The antibody Fv studied here covers a patch of ferrous iron transport protein A, from Actinomycetota, where exposed β-strands lie beside helices and nonpolar side chains mix with charged ones. All structures and outcomes below are computed, and none comes from an experiment.

Target sequence: MHDAEKHGFDPHACETCSLACARKGDHLEIVSVDDGHARIQALRFGMAEGACVECITRIPAGPIVLMSGRQEIAVGRSLADRIQVRRTARR

Starting design: VH: EVQLVESGGGVVQPGRSLRLSCAASGFTFDLYAMHWVRQAPGKGLEWVAVIGFVGIMKYYADSVKGRFTISRDNSKSTLYLQMNNLRAEDTAVYYCARMILPVLTDDGVRNPYVDYWGQGTLVTVSS VL: QSVLTQPPSVSAAPGQKVTISCSGSSSIIRGNYISWYQQLPGTAPKLLIYDDSKRPSGIPDRFSGSKSGTSATLGITGLQTGDEADYYCGTFDKSSGSLVFGGGTKLTVL

The predicted pose of the binder on its target:
Amino acid sequence: MHDAEKHGFDPHACETCSLACARKGDHLEIVSVDDGHARIQALRFGMAEGACVECITRIPAGPIVLMSGRQEIAVGRSLADRIQVRRTARR
Amino acid sequence: EVQLVESGGGVVQPGRSLRLSCAASGFTFDLYAMHWVRQAPGKGLEWVAVIGFVGIMKYYADSVKGRFTISRDNSKSTLYLQMNNLRAEDTAVYYCARMILPVLTDDGVRNPYVDYWGQGTLVTVSS
Amino acid sequence: QSVLTQPPSVSAAPGQKVTISCSGSSSIIRGNYISWYQQLPGTAPKLLIYDDSKRPSGIPDRFSGSKSGTSATLGITGLQTGDEADYYCGTFDKSSGSLVFGGGTKLTVL
């Protein structure tokens, strides 16, 4: 149902995806946080909709670690699946 | 069982350099941000520098910026502070401190805080 | 001229209660989470309270923390002579990426 796959040759197209799929070094924009309780806490860590973060690393079988402003934040895999992001070119 | 052991302190003349080390054991070192905090004799705690758990994020107090460099070697579980162009006002006990990373999960939030301190190493800068 | 302000000293007799205040700007106090540290004479600081009010394992419940408005408070009940120490409030300030400490409070137990 996603027609972007028909062309297959632009793997970097700016589509929204789950934070759980972020790779080390990705610069990301938060599109939405699909959990109302977690949204409030995400705001406190600078992860509001429109905020820019960087994926620092992915801990194997563990959390996704982001840089948000001047702090490193670990996001659990399950919650990361419910946070929508898009890759940006910003640094 | 968590241990942080600072070393490398001593007496030096102004303008000289020292390198401090902090040997960590009893925990997974590369999952924590680390700080240096100093305390001049009879004074309070003063933050010096922070390094992120992979060694990319680094910030410094204005009083040491350009003279001090924080680094870490995760394969040796060791934190470092290179101190150049030392001044009398750098005289202090230097502590390394482990910081809990913030965690955001379905089940809740863990906020950042320093939970363990080393014993400190004394640096004296005098003529 | 600490960003977080503490009284320089407090005192009370054994068995009594004291409180130690820590005040600062809204951005520091409400924007972050306050920790408290005990520094016994000649020793390194030790964590007493984190997340404004939580106690790590091994800290007795006569130590308590709270936060209201632009002020945080450490409470100590049932004072013992072994509580005589310097006490610091502190926080990781996410906006600056640094630790910020109060100037410290010397507790004397008479």
């Amino acid at each position: 149902m996603h027609d972007a796959e028909k062309h297959g040759f632009d793997p970097h197209a700016c589509e929204t995806c789950s934070l759980a799929c972020a790779r080390k070094g990705d610069h990301l924009e938060i599109v939405s946080v699909d959990d109302g309780h977690a949204r409030i806490q995400a705001l406190r860590f600078g992860m509001a909709e429109g905020a820019c973060v960087e994926c620092i690393t992915r801990i194997p079988a563990g959390p996704i670690v982001l840089m948000s402003g001047r702090q490193e934040i670990a996001v659990g895999r399950s919650l990361a699946d419910r946070i929508q992001v898009r890759r940006t070119a910003r640094r | 069982e968590v241990q942080l052991v600072e070393s490398g302190g001593g007496v030096v003349q102004p303008g000289r350099s020292l390198r401090l080390s902090c040997a960590a054991s009893g925990f997974t070192f590369d999952l924590y941000a680390m700080h240096w905090v100093r305390q001049a004799p009879g004074k309070g705690l003063e933050w010096v520098a922070v390094i992120g758990f992979v060694g990319i994020m680094k910030y410094y107090a204005d009083s040491v910026k350009g003279r001090f460099t924080i680094s870490r070697d995760n394969s040796k579980s060791t934190l470092y502070l290179q101190m150049n162009n030392l001044r009398a006002e750098d005289t202090a006990v230097y502590y390394c401190a482990r910081m809990i990373l913030p965690v955001l999960t379905d089940d809740g939030v863990r906020n950042p805080y320093v939970d363990y301190w080393g014993q400190g190493t004394l640096v004296t800068v005098s003529s | 001229q600490s960003v977080l302000t503490q009284p320089p000293s407090v005192s009370a007799a054994p068995g009594q209660k004291v409180t130690i205040s820590c005040s600062g700007s809204s951005s520091i106090i409400r924007g972050n989470y306050i920790s408290w540290y005990q520094q016994l004479p000649g020793t390194a600081p030790k964590l007493l309270i984190y997340d404004d009010s939580k106690r790590p394992s091994g800290i007795p419940d006569r130590f308590s923390g709270s936060k209201s408005g632009t002020s945080a408070t450490l409470g100590i009940t049932g004072l013992q002579t072994g509580d005589e120490a310097d006490y610091y409030c502190g926080t990781f300030d996410k906006s600056s990426g640094s630790l910020v400490f109060g100037g410290g409070t010397k507790l004397t137990v008479l």

The prefixes H: and L: mark the antibody's heavy and light chains, and unprefixed residues belong to the target. Numbering runs sequentially along each chain. Initially, CDR-H3 forms backbone hydrogen bonds with Ala74 and Gly76, CDR-H2 lies over Val65 and Glu72, and the light chain meets Arg44, Arg70 and Gln71. Each variant is made from the working design, the best so far, and compared with it.

With L:K94Y+L:S96Y introduced in CDR-L3, predicted affinity falls. L:Tyr94 keeps the lysine's contact with Gln71 but trades Arg44 for Phe45. L:Tyr96 only grazes Arg70, losing the backbone hydrogen bond made by L:Ser96, and L:Phe92 leaves Gln71. Two new rings may crowd this polar edge, though their effects cannot be separated.

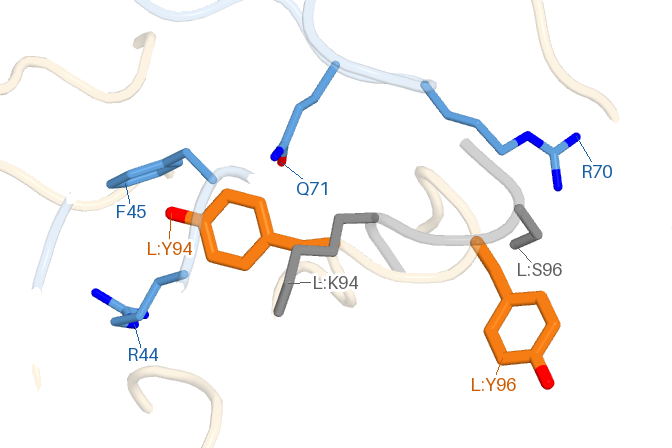
L:K94Y+L:S96Y beside Arg44, Phe45, Arg70 and Gln71, with old side chains gray, new ones orange and target residues blue. The close-ups each come from a single predicted structure, whose polar contacts are dashed; the text counts only contacts that most of the models share.

If L:G97E is introduced, binding is expected to weaken. The CDR-L3 glycine brushes Arg70, but the glutamate finds no lasting partner. The pose shifts, bringing H:Leu31 onto Ile59 while pulling H:Met57 off Met67 and H:Tyr59 off Arg70. The loop may need glycine's small size or flexibility.

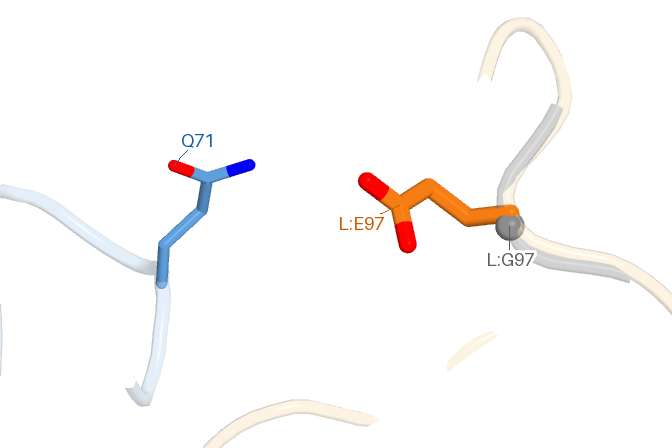
L:G97E near Gln71, with the old binder overlaid on the new pose.

H:D106P, in CDR-H3, is predicted to make the antibody bind less well. The aspartate hydrogen-bonds to Ser78, rests on Leu79 and forms a salt bridge with Arg82, although it lies near the like-charged Asp35. Proline merely rests against Leu79 and Arg82. Besides dropping the polar contacts, it restricts the backbone, which may be the real cost.

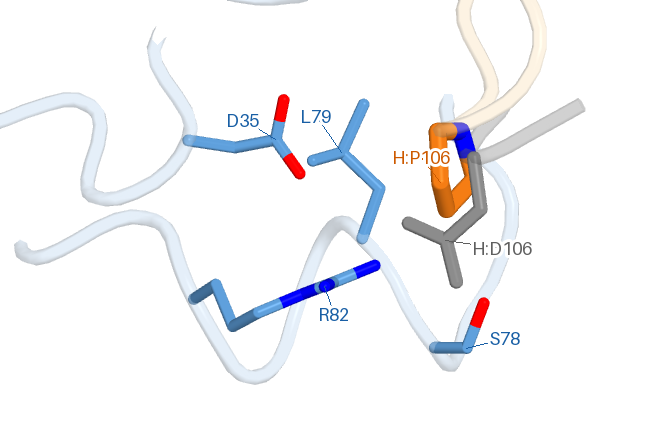
H:D106P with Asp35, Ser78, Leu79 and Arg82.

The computed effect of H:D106P+H:V109P on binding is strongly unfavorable. No reliable pose emerges, so nothing can be said about what replaces the aspartate's contacts or those of H:Val109 with Phe45. A second proline plausibly distorts CDR-H3 further.

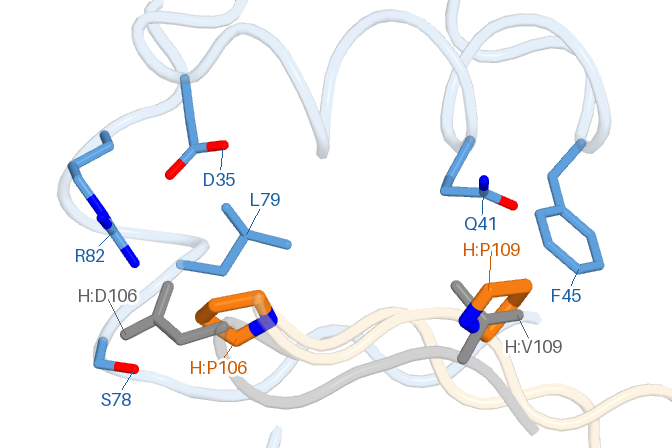
H:D106P+H:V109P with Asp35, Gln41, Phe45, Ser78, Leu79 and Arg82.

The H:R110Y variant's affinity is estimated to be lower than that of the working design. This CDR-H3 arginine hardly reaches Phe45, and tyrosine makes no persistent target contact. Elsewhere, H:Val103 settles against Ala74. These contacts do not explain the decline.

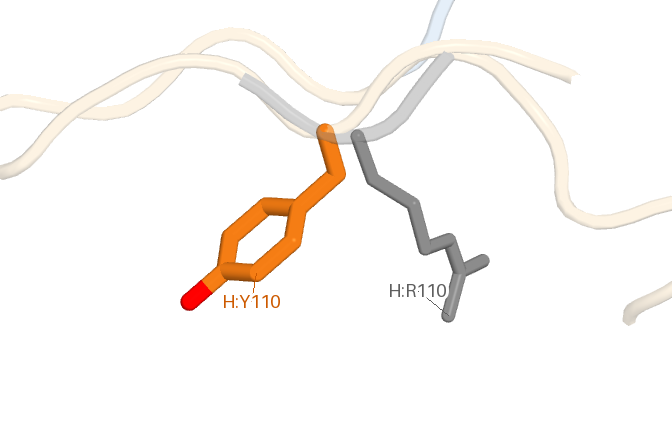
H:R110Y, with no target residue near enough to draw.

With H:L104G in place, modelled affinity drops. Glycine keeps the backbone hydrogen bonds to Ala74 and Gly76 but gives up the leucine's packing against Gln41, Ala42 and Leu79. L:Tyr33 and L:Lys94 also lose hold of Arg44. Backbone pairing alone seems insufficient without a side chain to fill the space between the helices.

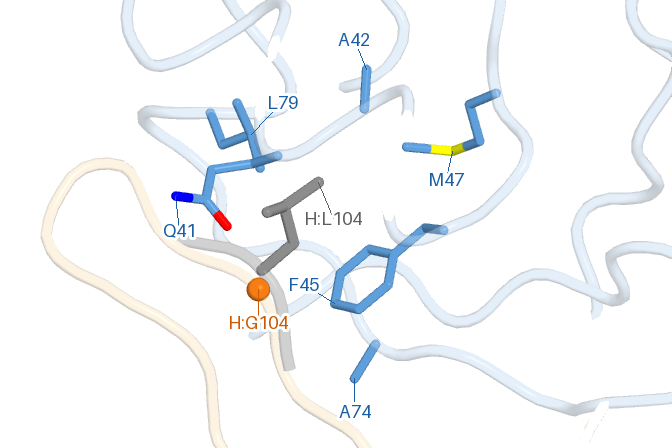
H:L104G with Gln41, Ala42, Phe45, Met47, Ala74 and Leu79.

If H:V103L is introduced, binding is expected to improve. Valine only skims Ala74, whereas the longer leucine lies against it, probably burying more nonpolar surface next to the backbone hydrogen bonds of CDR-H3. This variant becomes the working design.

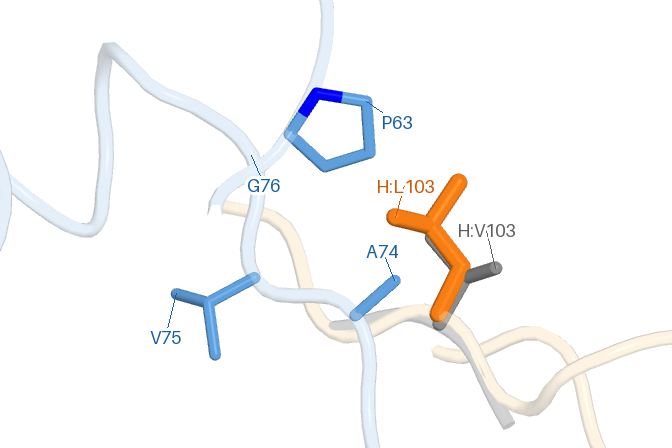
H:V103L with Pro63, Ala74, Val75 and Gly76.

L:Y33D+L:F92S makes the antibody a poorer binder in the prediction. The CDR-L1 tyrosine hydrogen-bonds to Arg44 and the CDR-L3 phenylalanine leans on Gln71, but neither replacement holds a target contact. H:Pro102 also loses its packing with Glu72, and H:Asp106 with Ser78. The shorter side chains probably cannot span the gap, even with a charge that complements Arg44.

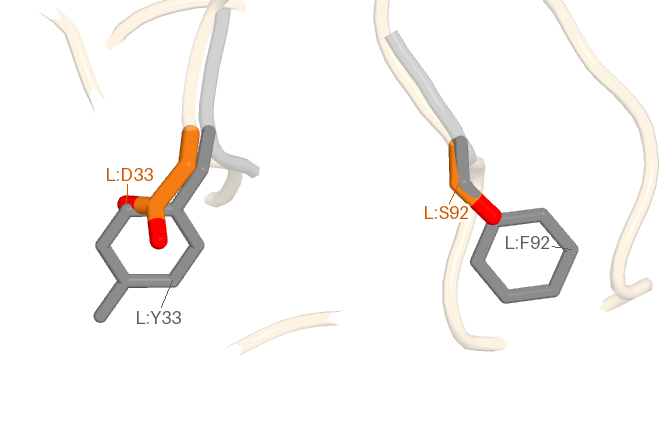
L:Y33D+L:F92S, with the old binder overlaid on the new pose and no target residue close enough to show.

The predicted effect of L:G97E, now alongside H:Leu103, is strongly unfavorable. Glutamate just brushes Arg70 and Gln71, forming no salt bridge. L:Lys94 leaves Gln71 and sits near the like-charged Arg44, while H:Phe53 loses Thr57 and H:Pro102 loses Glu72. Again, replacing this glycine seems to unsettle contacts well beyond it.

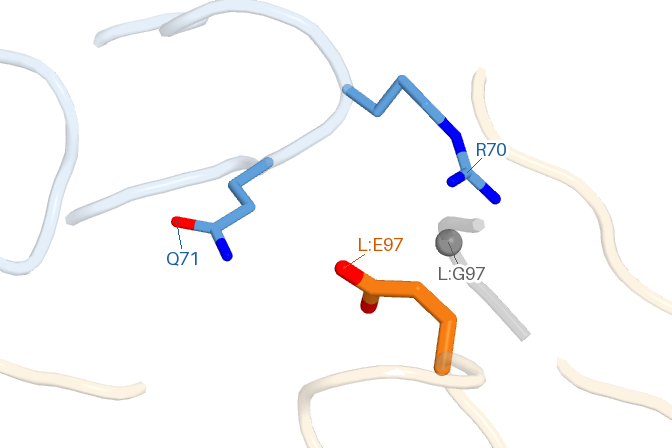
L:G97E with Arg70 and Gln71.

The H:Y59E+L:K94T variant's affinity is estimated to be close to that of the working design. In CDR-H2, the tyrosine's packing on Arg70 becomes a glutamate salt bridge, while L:Thr94 touches Gln71 as the lysine does. The charge pair may simply repay the lost packing, or the two changes may offset each other. Neither is kept.

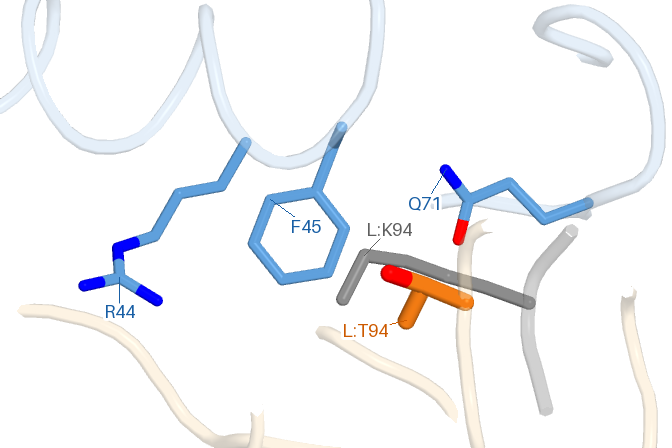
L:K94T with Arg44, Phe45 and Gln71.

With H:V54L+H:V109A introduced, predicted affinity rises. In CDR-H2, H:Leu54 contacts Thr57 where valine contacts Ile56. H:Ala109 preserves the packing on Gln41 and Phe45 with less bulk. H:Leu104 gains Met47, and H:Pro102 exchanges Ile73 for Gln71. The loops may seat more snugly, but neither change can be credited alone. Both are carried forward.

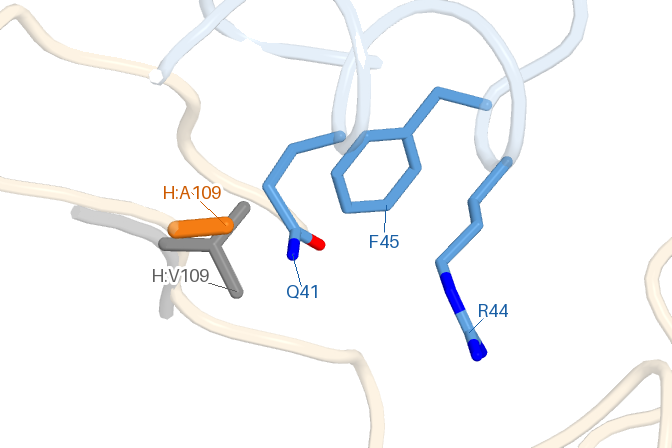
H:V109A with Gln41, Arg44 and Phe45.

If H:P102A is introduced, binding is expected to stay about the same. Alanine retains the Phe45 contact and the backbone hydrogen bond with Ala74, touching Ile73 instead of Gln71 and Glu72. The backbone pairing therefore seems to matter more than the ring. The working design keeps its proline.

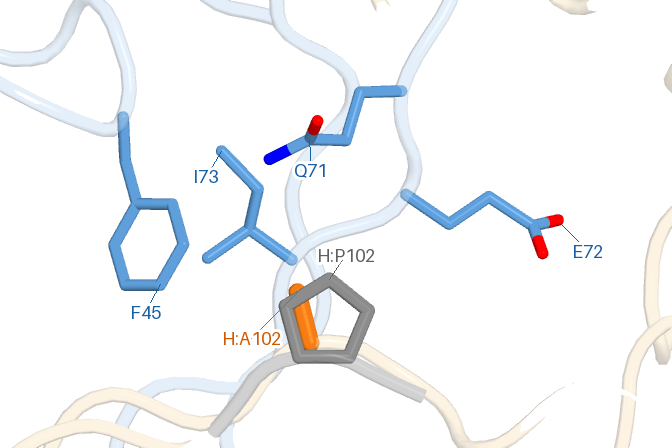
H:P102A with Phe45, Gln71, Glu72 and Ile73.

H:L103S is predicted to make the antibody bind worse. Serine still meets Ala74, but neighboring H:Leu104 loses Met47. A small hydroxyl-bearing side chain buries less nonpolar surface than leucine, which suggests that touching Ala74 is not enough.

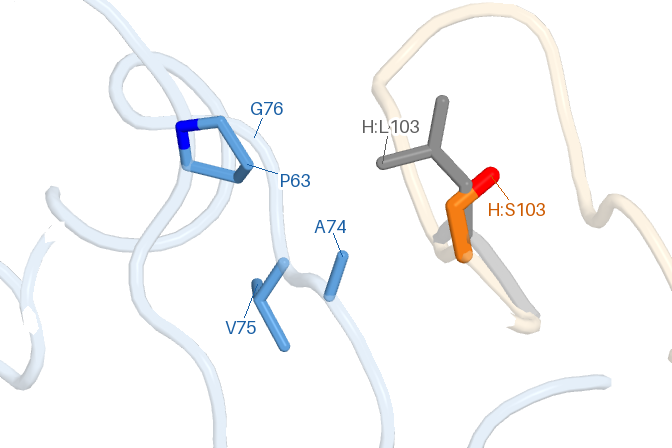
H:L103S with Pro63, Ala74, Val75 and Gly76.

For H:L103N, the computed effect on binding is strongly unfavorable. Asparagine only grazes Phe45 and Ala74, and H:Leu104 again parts from Met47. Asparagine is close to leucine in shape, so its polar amide is the likely problem. Together, the residues tried here point to a preference for a nonpolar side chain with enough reach.

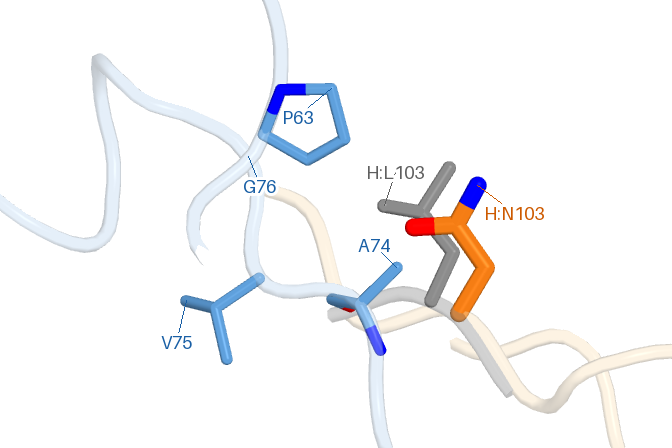
H:L103N with Pro63, Ala74, Val75 and Gly76.

The H:F53I variant's affinity is estimated to be higher than that of the working design. Isoleucine keeps the packing on Val65 and Glu72 and the backbone hydrogen bond to Glu72, while contacting Ile56 in place of Thr57. H:Leu31 reaches Ile59, H:Leu54 adds Ile56, and H:Met57 gains Gln71 as H:Pro102 releases it. The more compact side chain may let CDR-H1 and CDR-H2 close in on the hydrophobic strand surface. The change joins the working design.

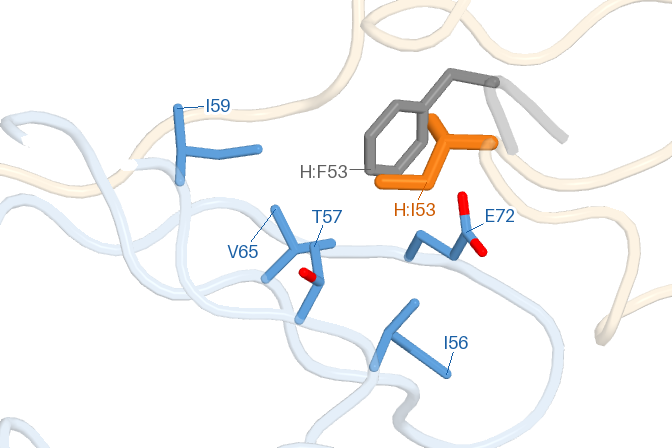
H:F53I with Ile56, Thr57, Ile59, Val65 and Glu72.

With H:D106G introduced, predicted affinity holds steady. Glycine scarcely touches Leu79 and Arg82, giving up the salt bridge and the hydrogen bonds to Ser78 and the Leu79 backbone. Those bonds may only offset the cost of desolvating aspartate and placing it near Asp35. Proline's earlier penalty thus more likely reflects rigidity, though it arose in a different background. The aspartate stays.

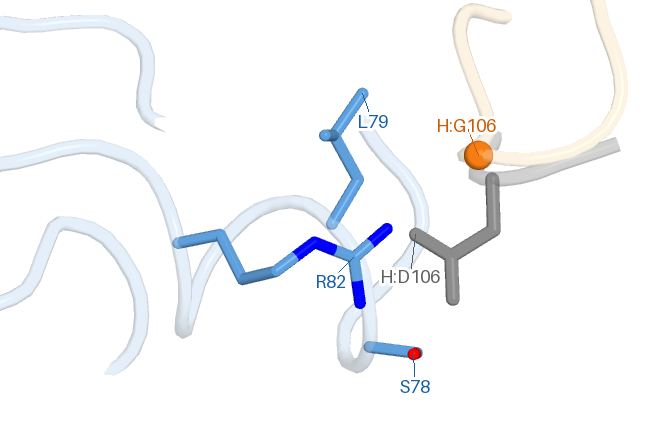
H:D106G with Ser78, Leu79 and Arg82.

The best design overall carries H:F53I+H:V54L+H:V103L+H:V109A. It is predicted to bind far better than the starting design, and its interface is modelled with confidence.

Final design: VH: EVQLVESGGGVVQPGRSLRLSCAASGFTFDLYAMHWVRQAPGKGLEWVAVIGILGIMKYYADSVKGRFTISRDNSKSTLYLQMNNLRAEDTAVYYCARMILPLLTDDGARNPYVDYWGQGTLVTVSS VL: QSVLTQPPSVSAAPGQKVTISCSGSSSIIRGNYISWYQQLPGTAPKLLIYDDSKRPSGIPDRFSGSKSGTSATLGITGLQTGDEADYYCGTFDKSSGSLVFGGGTKLTVL

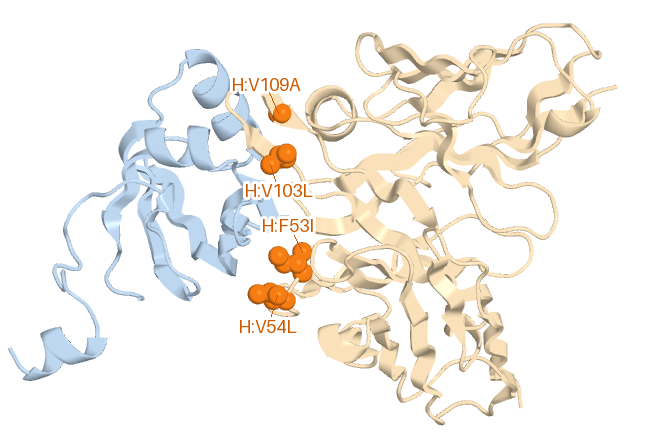
The final complex, with the target pale blue, the binder pale orange and side chains that differ from the start as orange spheres.

The predictions favor a binder that pairs its CDR-H3 backbone with Ala74 and Gly76 and surrounds that pairing with nonpolar side chains. Leucine suits H:103, against Ala74, and H:104, among Gln41, Phe45, Met47 and Ile73, while proline or alanine serves at H:102. Isoleucine is preferred to phenylalanine at H:53, over Ile56, Val65 and Glu72. Leucine at H:54 and alanine at H:109 are favored as a pair.

At the polar edge, the predictions support keeping L:Tyr33 and L:Phe92, tested only together, to reach Arg44 and Gln71, along with glycine at L:97 and arginine at H:110. Salt bridges to Arg70 and Arg82 show no clear computed advantage. The choices to avoid are polar residues at H:103, glycine at H:104, proline at H:106 (especially with another at H:109), paired tyrosines at L:94 and L:96, and glutamate at L:97.